Substitutions in a minibinder against RlpA

The target was RlpA, a probable endolytic peptidoglycan transglycosylase from bacteria. Its site combined a strand and a short helix, both bearing aromatic side chains, with several neighbouring loops.

The target sequence, which may represent one domain of the protein, was: MNNITDPRSLQIGQTLRIPKPQALEKAEVVASWYGQYHHGRPMANGEPFDMHGPTIAHKEIPLGTRVLLKNPATGEQATATVTDRGPYIKGRDVDLSYQLAQQLSLDKQGVGNLIMQVL

The starting design was a 77-residue minibinder: QKIYTFKNAKDLLEALDKGVIKFKKKQLKHLKEFVRQFEKYKEPVGLEIWSENVAGFSYIDENGRFRQTSFNLNKPQ

Structure prediction before any mutation:
Amino acid sequence: MNNITDPRSLQIGQTLRIPKPQALEKAEVVASWYGQYHHGRPMANGEPFDMHGPTIAHKEIPLGTRVLLKNPATGEQATATVTDRGPYIKGRDVDLSYQLAQQLSLDKQGVGNLIMQVL
Amino acid sequence: QKIYTFKNAKDLLEALDKGVIKFKKKQLKHLKEFVRQFEKYKEPVGLEIWSENVAGFSYIDENGRFRQTSFNLNKPQ
Repeated sequence: MNNITDPRSLQIGQTLRIPKPQALEKAEVVASWYGQYHHGRPMANGEPFDMHGPTIAHKEIPLGTRVLLKNPATGEQATATVTDRGPYIKGRDVDLSYQLAQQLSLDKQGVGNLIMQVL
Repeated sequence: QKIYTFKNAKDLLEALDKGVIKFKKKQLKHLKEFVRQFEKYKEPVGLEIWSENVAGFSYIDENGRFRQTSFNLNKPQ
């Protein structure tokens, strides 16, 4: 078993560029979703909210950030973009578009626990 | 869907205590606990029943903006 793989050529330059050392930052979040009266109102990113788009509100994550949302109860997953701020309600961490609530089986529950991971 | 609007959260709490809107006992408990966090504000609130399990709650957020968010009638929030 003559291993010709050179770990030194592997290390030079490429392994030193790990931009996300905490890539395992998964968070349990309490999610609710926007009511239909939100549709067409401006989001924090300046665009009109589309209840059918794959967007979420979050208090602090930079706008434009992509996230993976997982419903641990059902195994369903969706990707989303942070486009808005809030919700500013104690015990709430994210607000989903109606489309995401449907994809993650939260539309009939109103509120649920998701696992969120920044991509 | 029937929407109920109130001048403030205190008025909504009083309406819930008087049974103006019919809820199961546990639903009423959860809803009142949730609404109490808004009692210190003087801003309008709203309640819209979307199903036997889900309501929409409307409020004015810290930035003065209208919001409506979902609420599960059958569990604490």

All structures and effects on binding were computed from predictions of the interface, not measured. Each trial was made on the baseline, the best design up to that point.

Once W50P was made in trial 1, the binder was predicted to grip the target far more loosely than the baseline did. Binder Trp50, in a loop, had rested against target Trp33 and Gly35, and with proline the complex could not be modelled reliably. Losing the broad indole surface, constraining the loop, or both may have been responsible.

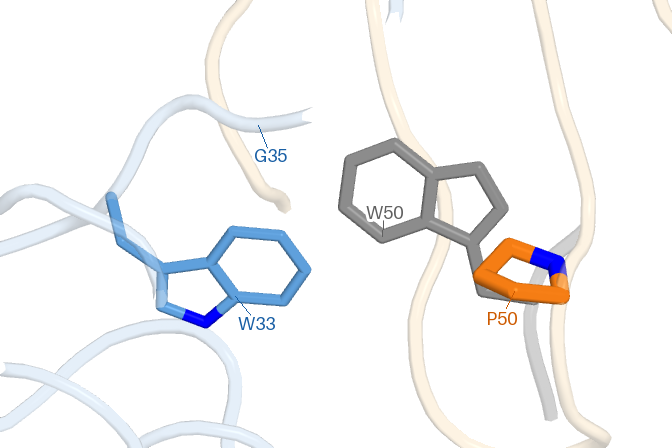
W50P is shown with the old side chain in gray, the new one in orange, and target Trp33 and Gly35 in blue. Only one of the repeated predictions is pictured each time, with dashes for its possible hydrogen bonds; the text goes by what most predictions agree on, which may be fewer bonds.

With S70V in trial 2, the modelled binder appeared to bind much less tightly. Ser70, on the binder's fourth strand, had paired backbones with target Trp33, hydrogen-bonded to the main chain of target Trp33 and Gly110, and bonded through its own backbone to target Arg92. The variant had no dependable placement. Valine lacks the hydroxyl, and its branch probably crowded a tight space.

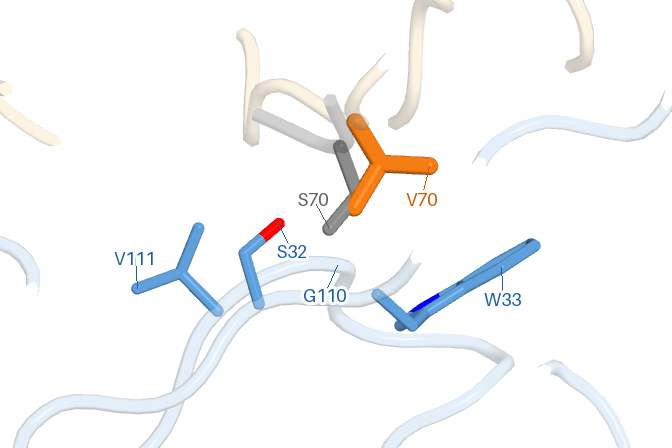
S70V is shown with target Ser32, Trp33, Gly110 and Val111.

When K40G+N53Q was introduced in trial 3, the prediction was tighter binding, and the pair entered the baseline. Both positions lay in binder loops. Position 40 had no consistent target contact before or after, and position 53 only grazed target Lys108 either way. The contacts did not explain the gain, and neither substitution could be credited alone.

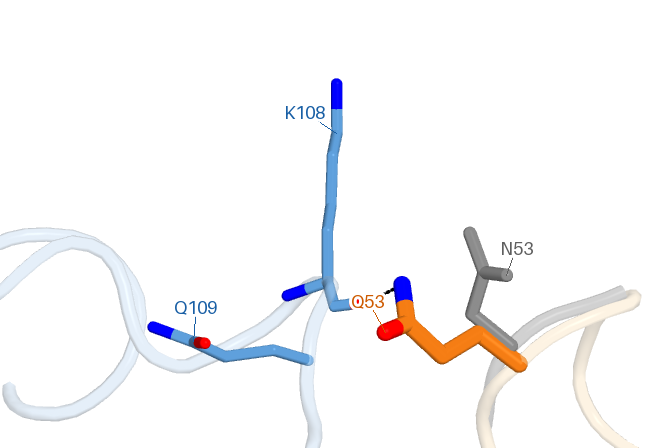
N53Q is shown with target Lys108 and Gln109.

Q68A, in trial 4, was expected to lower affinity sharply. Binder Gln68, on the fourth strand, had paired backbones with target Gly35 and lain against target Gly35 and Tyr37. Alanine touched only target His38. Since even the backbone pairing disappeared, the larger side chain probably helped hold the strand in place.

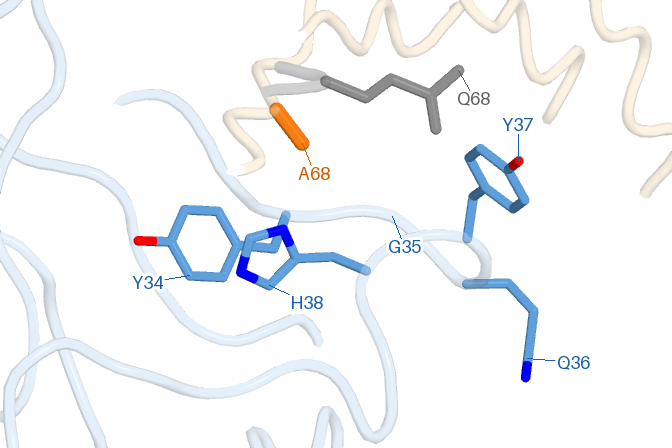
Q68A is shown with target Tyr34 through His38.

In trial 5, the binder bearing E62L+T69Y was predicted to stick far worse than the baseline. Binder loop residue Glu62 had leaned on target Tyr88, a contact leucine did not keep. On the fourth strand, binder Thr69 had hydrogen-bonded to target Ser32 and Asp95. Tyrosine lay against target Pro87 and Ile89 and still bonded to Asp95, but lost Ser32. This trial alone could not apportion the damage.

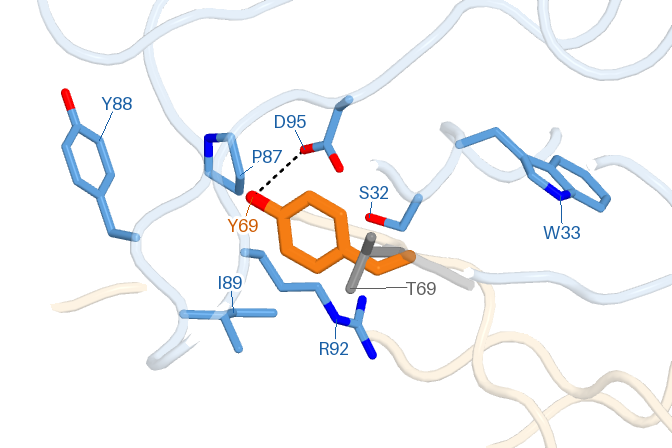
T69Y is shown with target Ser32, Pro87, Ile89 and Asp95.

With F71V made in trial 6, predicted recognition of the target continued essentially unaltered, and the baseline stood. Either side chain at this fourth-strand position only brushed target Arg92 and Val111, so the ring seemed to contribute little.

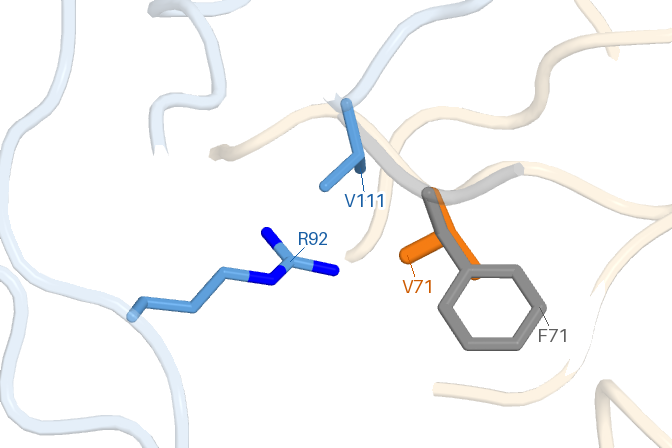
F71V is shown with target Arg92 and Val111.

Once G56T was made in trial 7, the binder was predicted to grip more tightly, and the substitution was carried forward. Gly56, on the binder's third strand, had made no lasting contact, whereas threonine settled against target Trp33 and Gly35. Binder Glu48 and Trp50 also picked up target Gln36, although Trp50 left target Gly35 and contacts with target Tyr88 were lost. Threonine suits a strand and probably filled space that glycine had left empty.

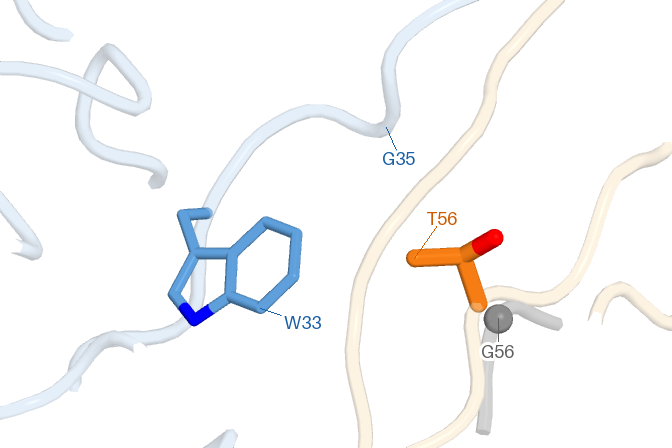
G56T is shown with target Trp33 and Gly35.

With I3L+S70T in trial 8, the binder appeared in the prediction to bind far less tightly. Position 3, on its first strand, kept touching target Tyr37. Binder Thr70 retained a hydrogen bond to the main chain of target Trp33 but lost the backbone pairing there, along with the bond to target Gly110. Binder Gln68 also came unpaired from target Gly35. The extra methyl at position 70 may have displaced the strand, though it was not tested alone.

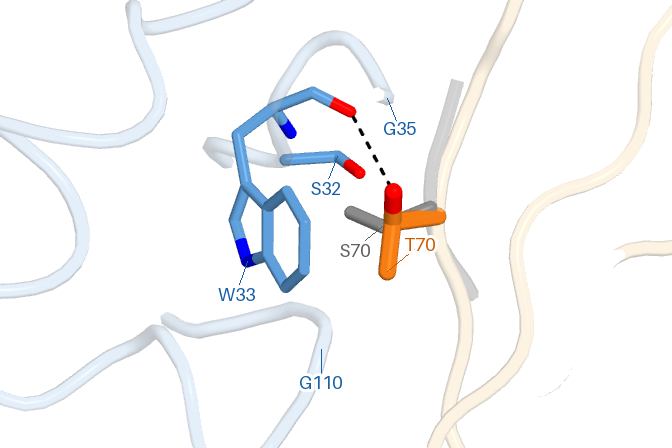
S70T is shown with target Ser32, Trp33, Gly35 and Gly110.

When Q68H was introduced in trial 9, computed binding held about steady, and the baseline kept glutamine. Histidine preserved the pairing with target Gly35, the packing against target Tyr37, and the hydrogen bonds to the main chain of target Gln36 and Tyr37. Unlike alanine, it apparently had the size and polarity to do glutamine's job.

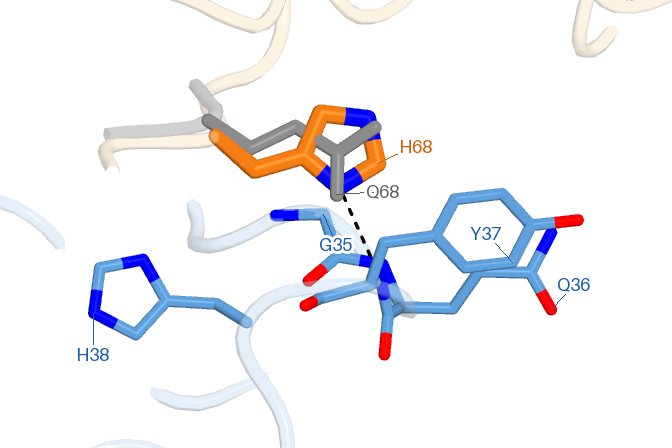
Q68H is shown with target Gly35, Gln36, Tyr37 and His38.

F71Y, in trial 10, was expected to leave affinity roughly intact and was not adopted. Tyrosine merely skimmed target Arg92 and Val111, as valine had, again suggesting a peripheral position.

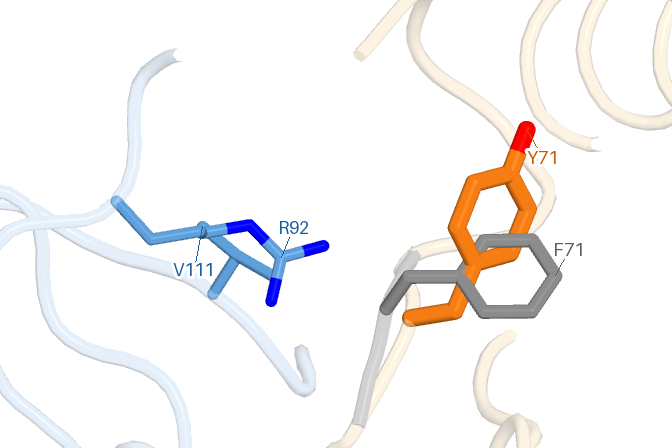
F71Y is shown with target Arg92 and Val111.

In trial 11, the binder bearing T69Y alone was predicted to stick worse than the baseline. The ring lay against target Tyr34, Ile89 and Asp95, but threonine's hydrogen bonds to target Ser32 and Asp95 were gone. Added bulk seemed a poor exchange for a well-placed hydroxyl close to the backbone.

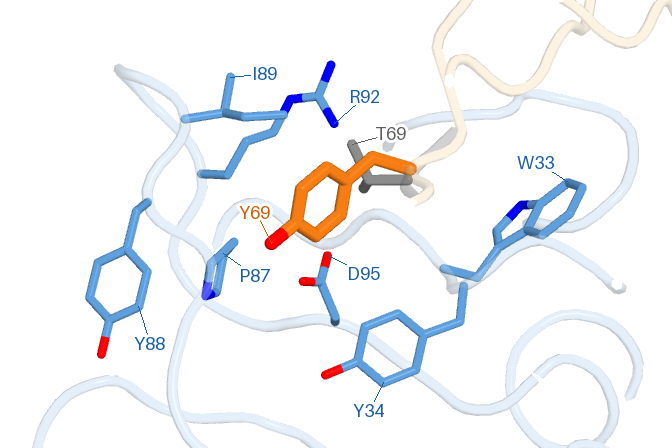
T69Y is shown with target Tyr34, Ile89 and Asp95.

With Q1N made in trial 12, predicted recognition improved, and this design became the baseline. The binder's N-terminal glutamine had hydrogen-bonded to target Gln36, which the shorter asparagine hardly reached. That change offered no evident reason for the gain.

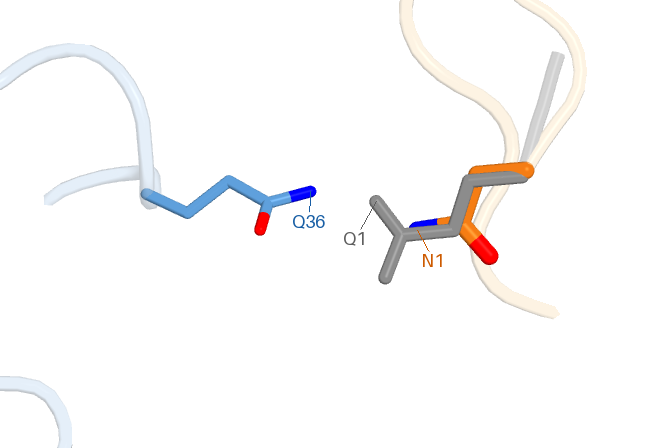
Q1N is shown with target Gln36.

Once F66W+T69Y was made in trial 13, the modelled grip was far looser than the baseline's. Binder Phe66, on the fourth strand, had nestled against target Tyr37, His38 and Arg41. Tryptophan packed against Arg41 only, with a backbone hydrogen bond to His38. Binder Tyr69 again lacked the bonds to target Ser32 and Asp95. The drop exceeded that for T69Y alone, suggesting a further cost from tryptophan, although the baselines differed.

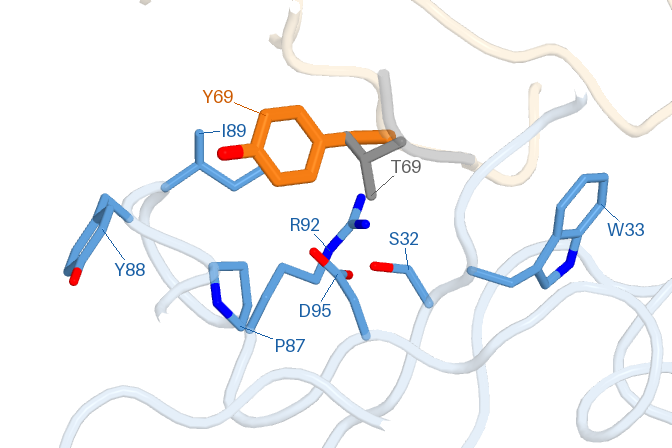
T69Y is shown with target Ser32, Ile89, Arg92 and Asp95.

With R65A in trial 14, the modelled binder appeared to bind about as tightly, and the baseline was unchanged. Alanine removed a salt bridge from the fourth strand to target Asp84. That bridge may have been dispensable because binder Arg67 engaged the same carboxylate.

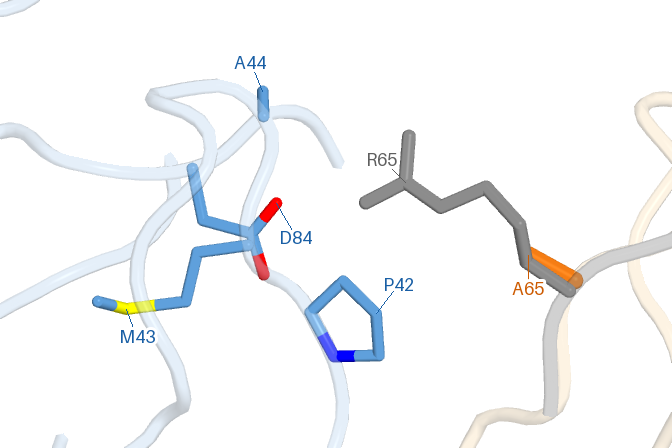
R65A is shown with target Pro42, Met43, Ala44 and Asp84.

When R65Q+S70Q was introduced in trial 15, the prediction was much looser binding. Binder Arg65 had bridged to target Asp84 and binder Ser70 had fitted against target Trp33 and Gly110, but no trustworthy arrangement emerged for the variant. Because position 65 had tolerated alanine, the likelier cause was a glutamine too long for the serine's niche.

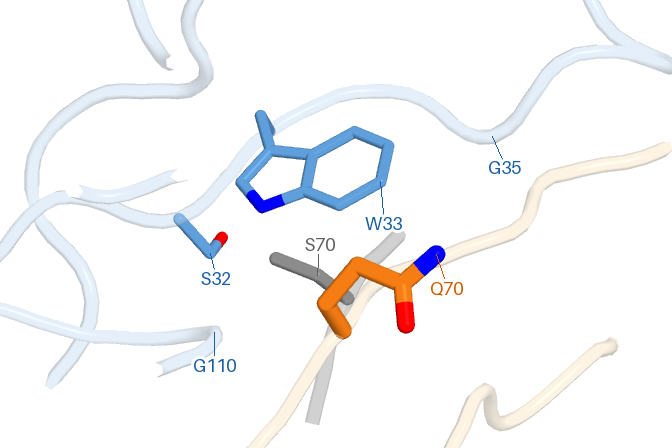
S70Q is shown with target Ser32, Trp33, Gly35 and Gly110.

W50P, made on the current baseline in trial 16, was expected to lower affinity and was not kept. Binder Trp50 by then lay against target Trp33, Gln36 and Tyr98, and proline held none of these contacts, again suggesting that the large aromatic surface mattered.

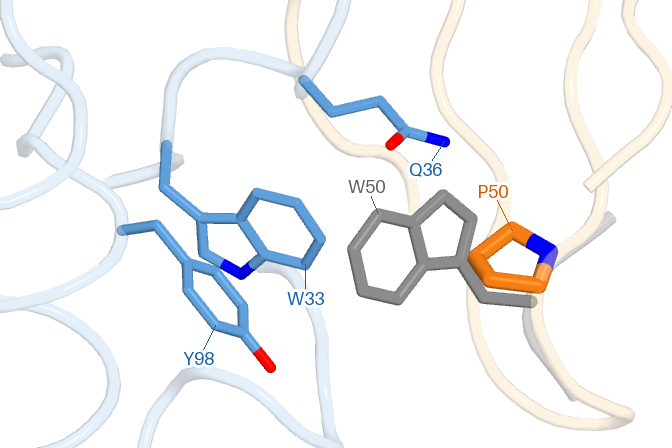
W50P is shown with target Trp33, Gln36 and Tyr98.

The best design was that of trial 12, carrying Q1N+K40G+N53Q+G56T. It was predicted to bind far better than the starting design, and its interface was modelled with confidence.

Its sequence was: NKIYTFKNAKDLLEALDKGVIKFKKKQLKHLKEFVRQFEGYKEPVGLEIWSEQVATFSYIDENGRFRQTSFNLNKPQ

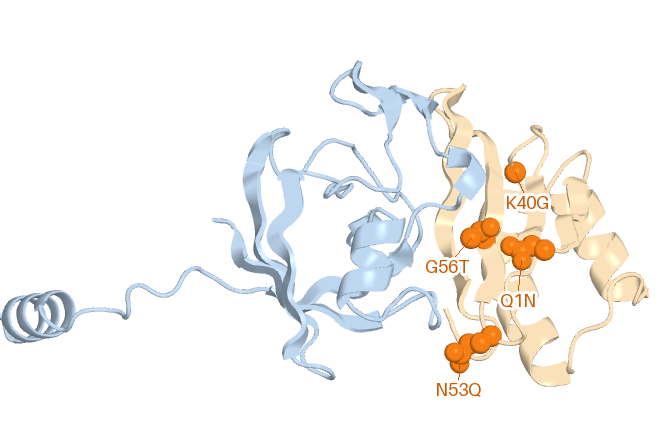
The final complex is shown with the target in pale blue, the binder in pale orange, and the side chains changed from the start as orange spheres.

Against this target, the predictions favored a binder strand that paired with the backbone of target Trp33 and Gly35. Along that strand they favored a small, unbranched serine at binder position 70, a threonine at 69 bonding to target Ser32 and Asp95, and a sizeable polar residue, glutamine or histidine, at 68. Around it they favored binder Trp50 and Thr56 against target Trp33 and, less certainly, binder Phe66 against target Tyr37, His38 and Arg41. They also preferred binder Asn1 and the combination of Gly40 and Gln53, for unclear reasons, though Gln53 did bond to the backbone of target Lys108 in the final model. Binder position 71 accepted valine or tyrosine, and position 65 accepted alanine. The changes to avoid, by these predictions, were proline at 50, alanine at 68, tyrosine at 69, and branched or longer side chains at 70.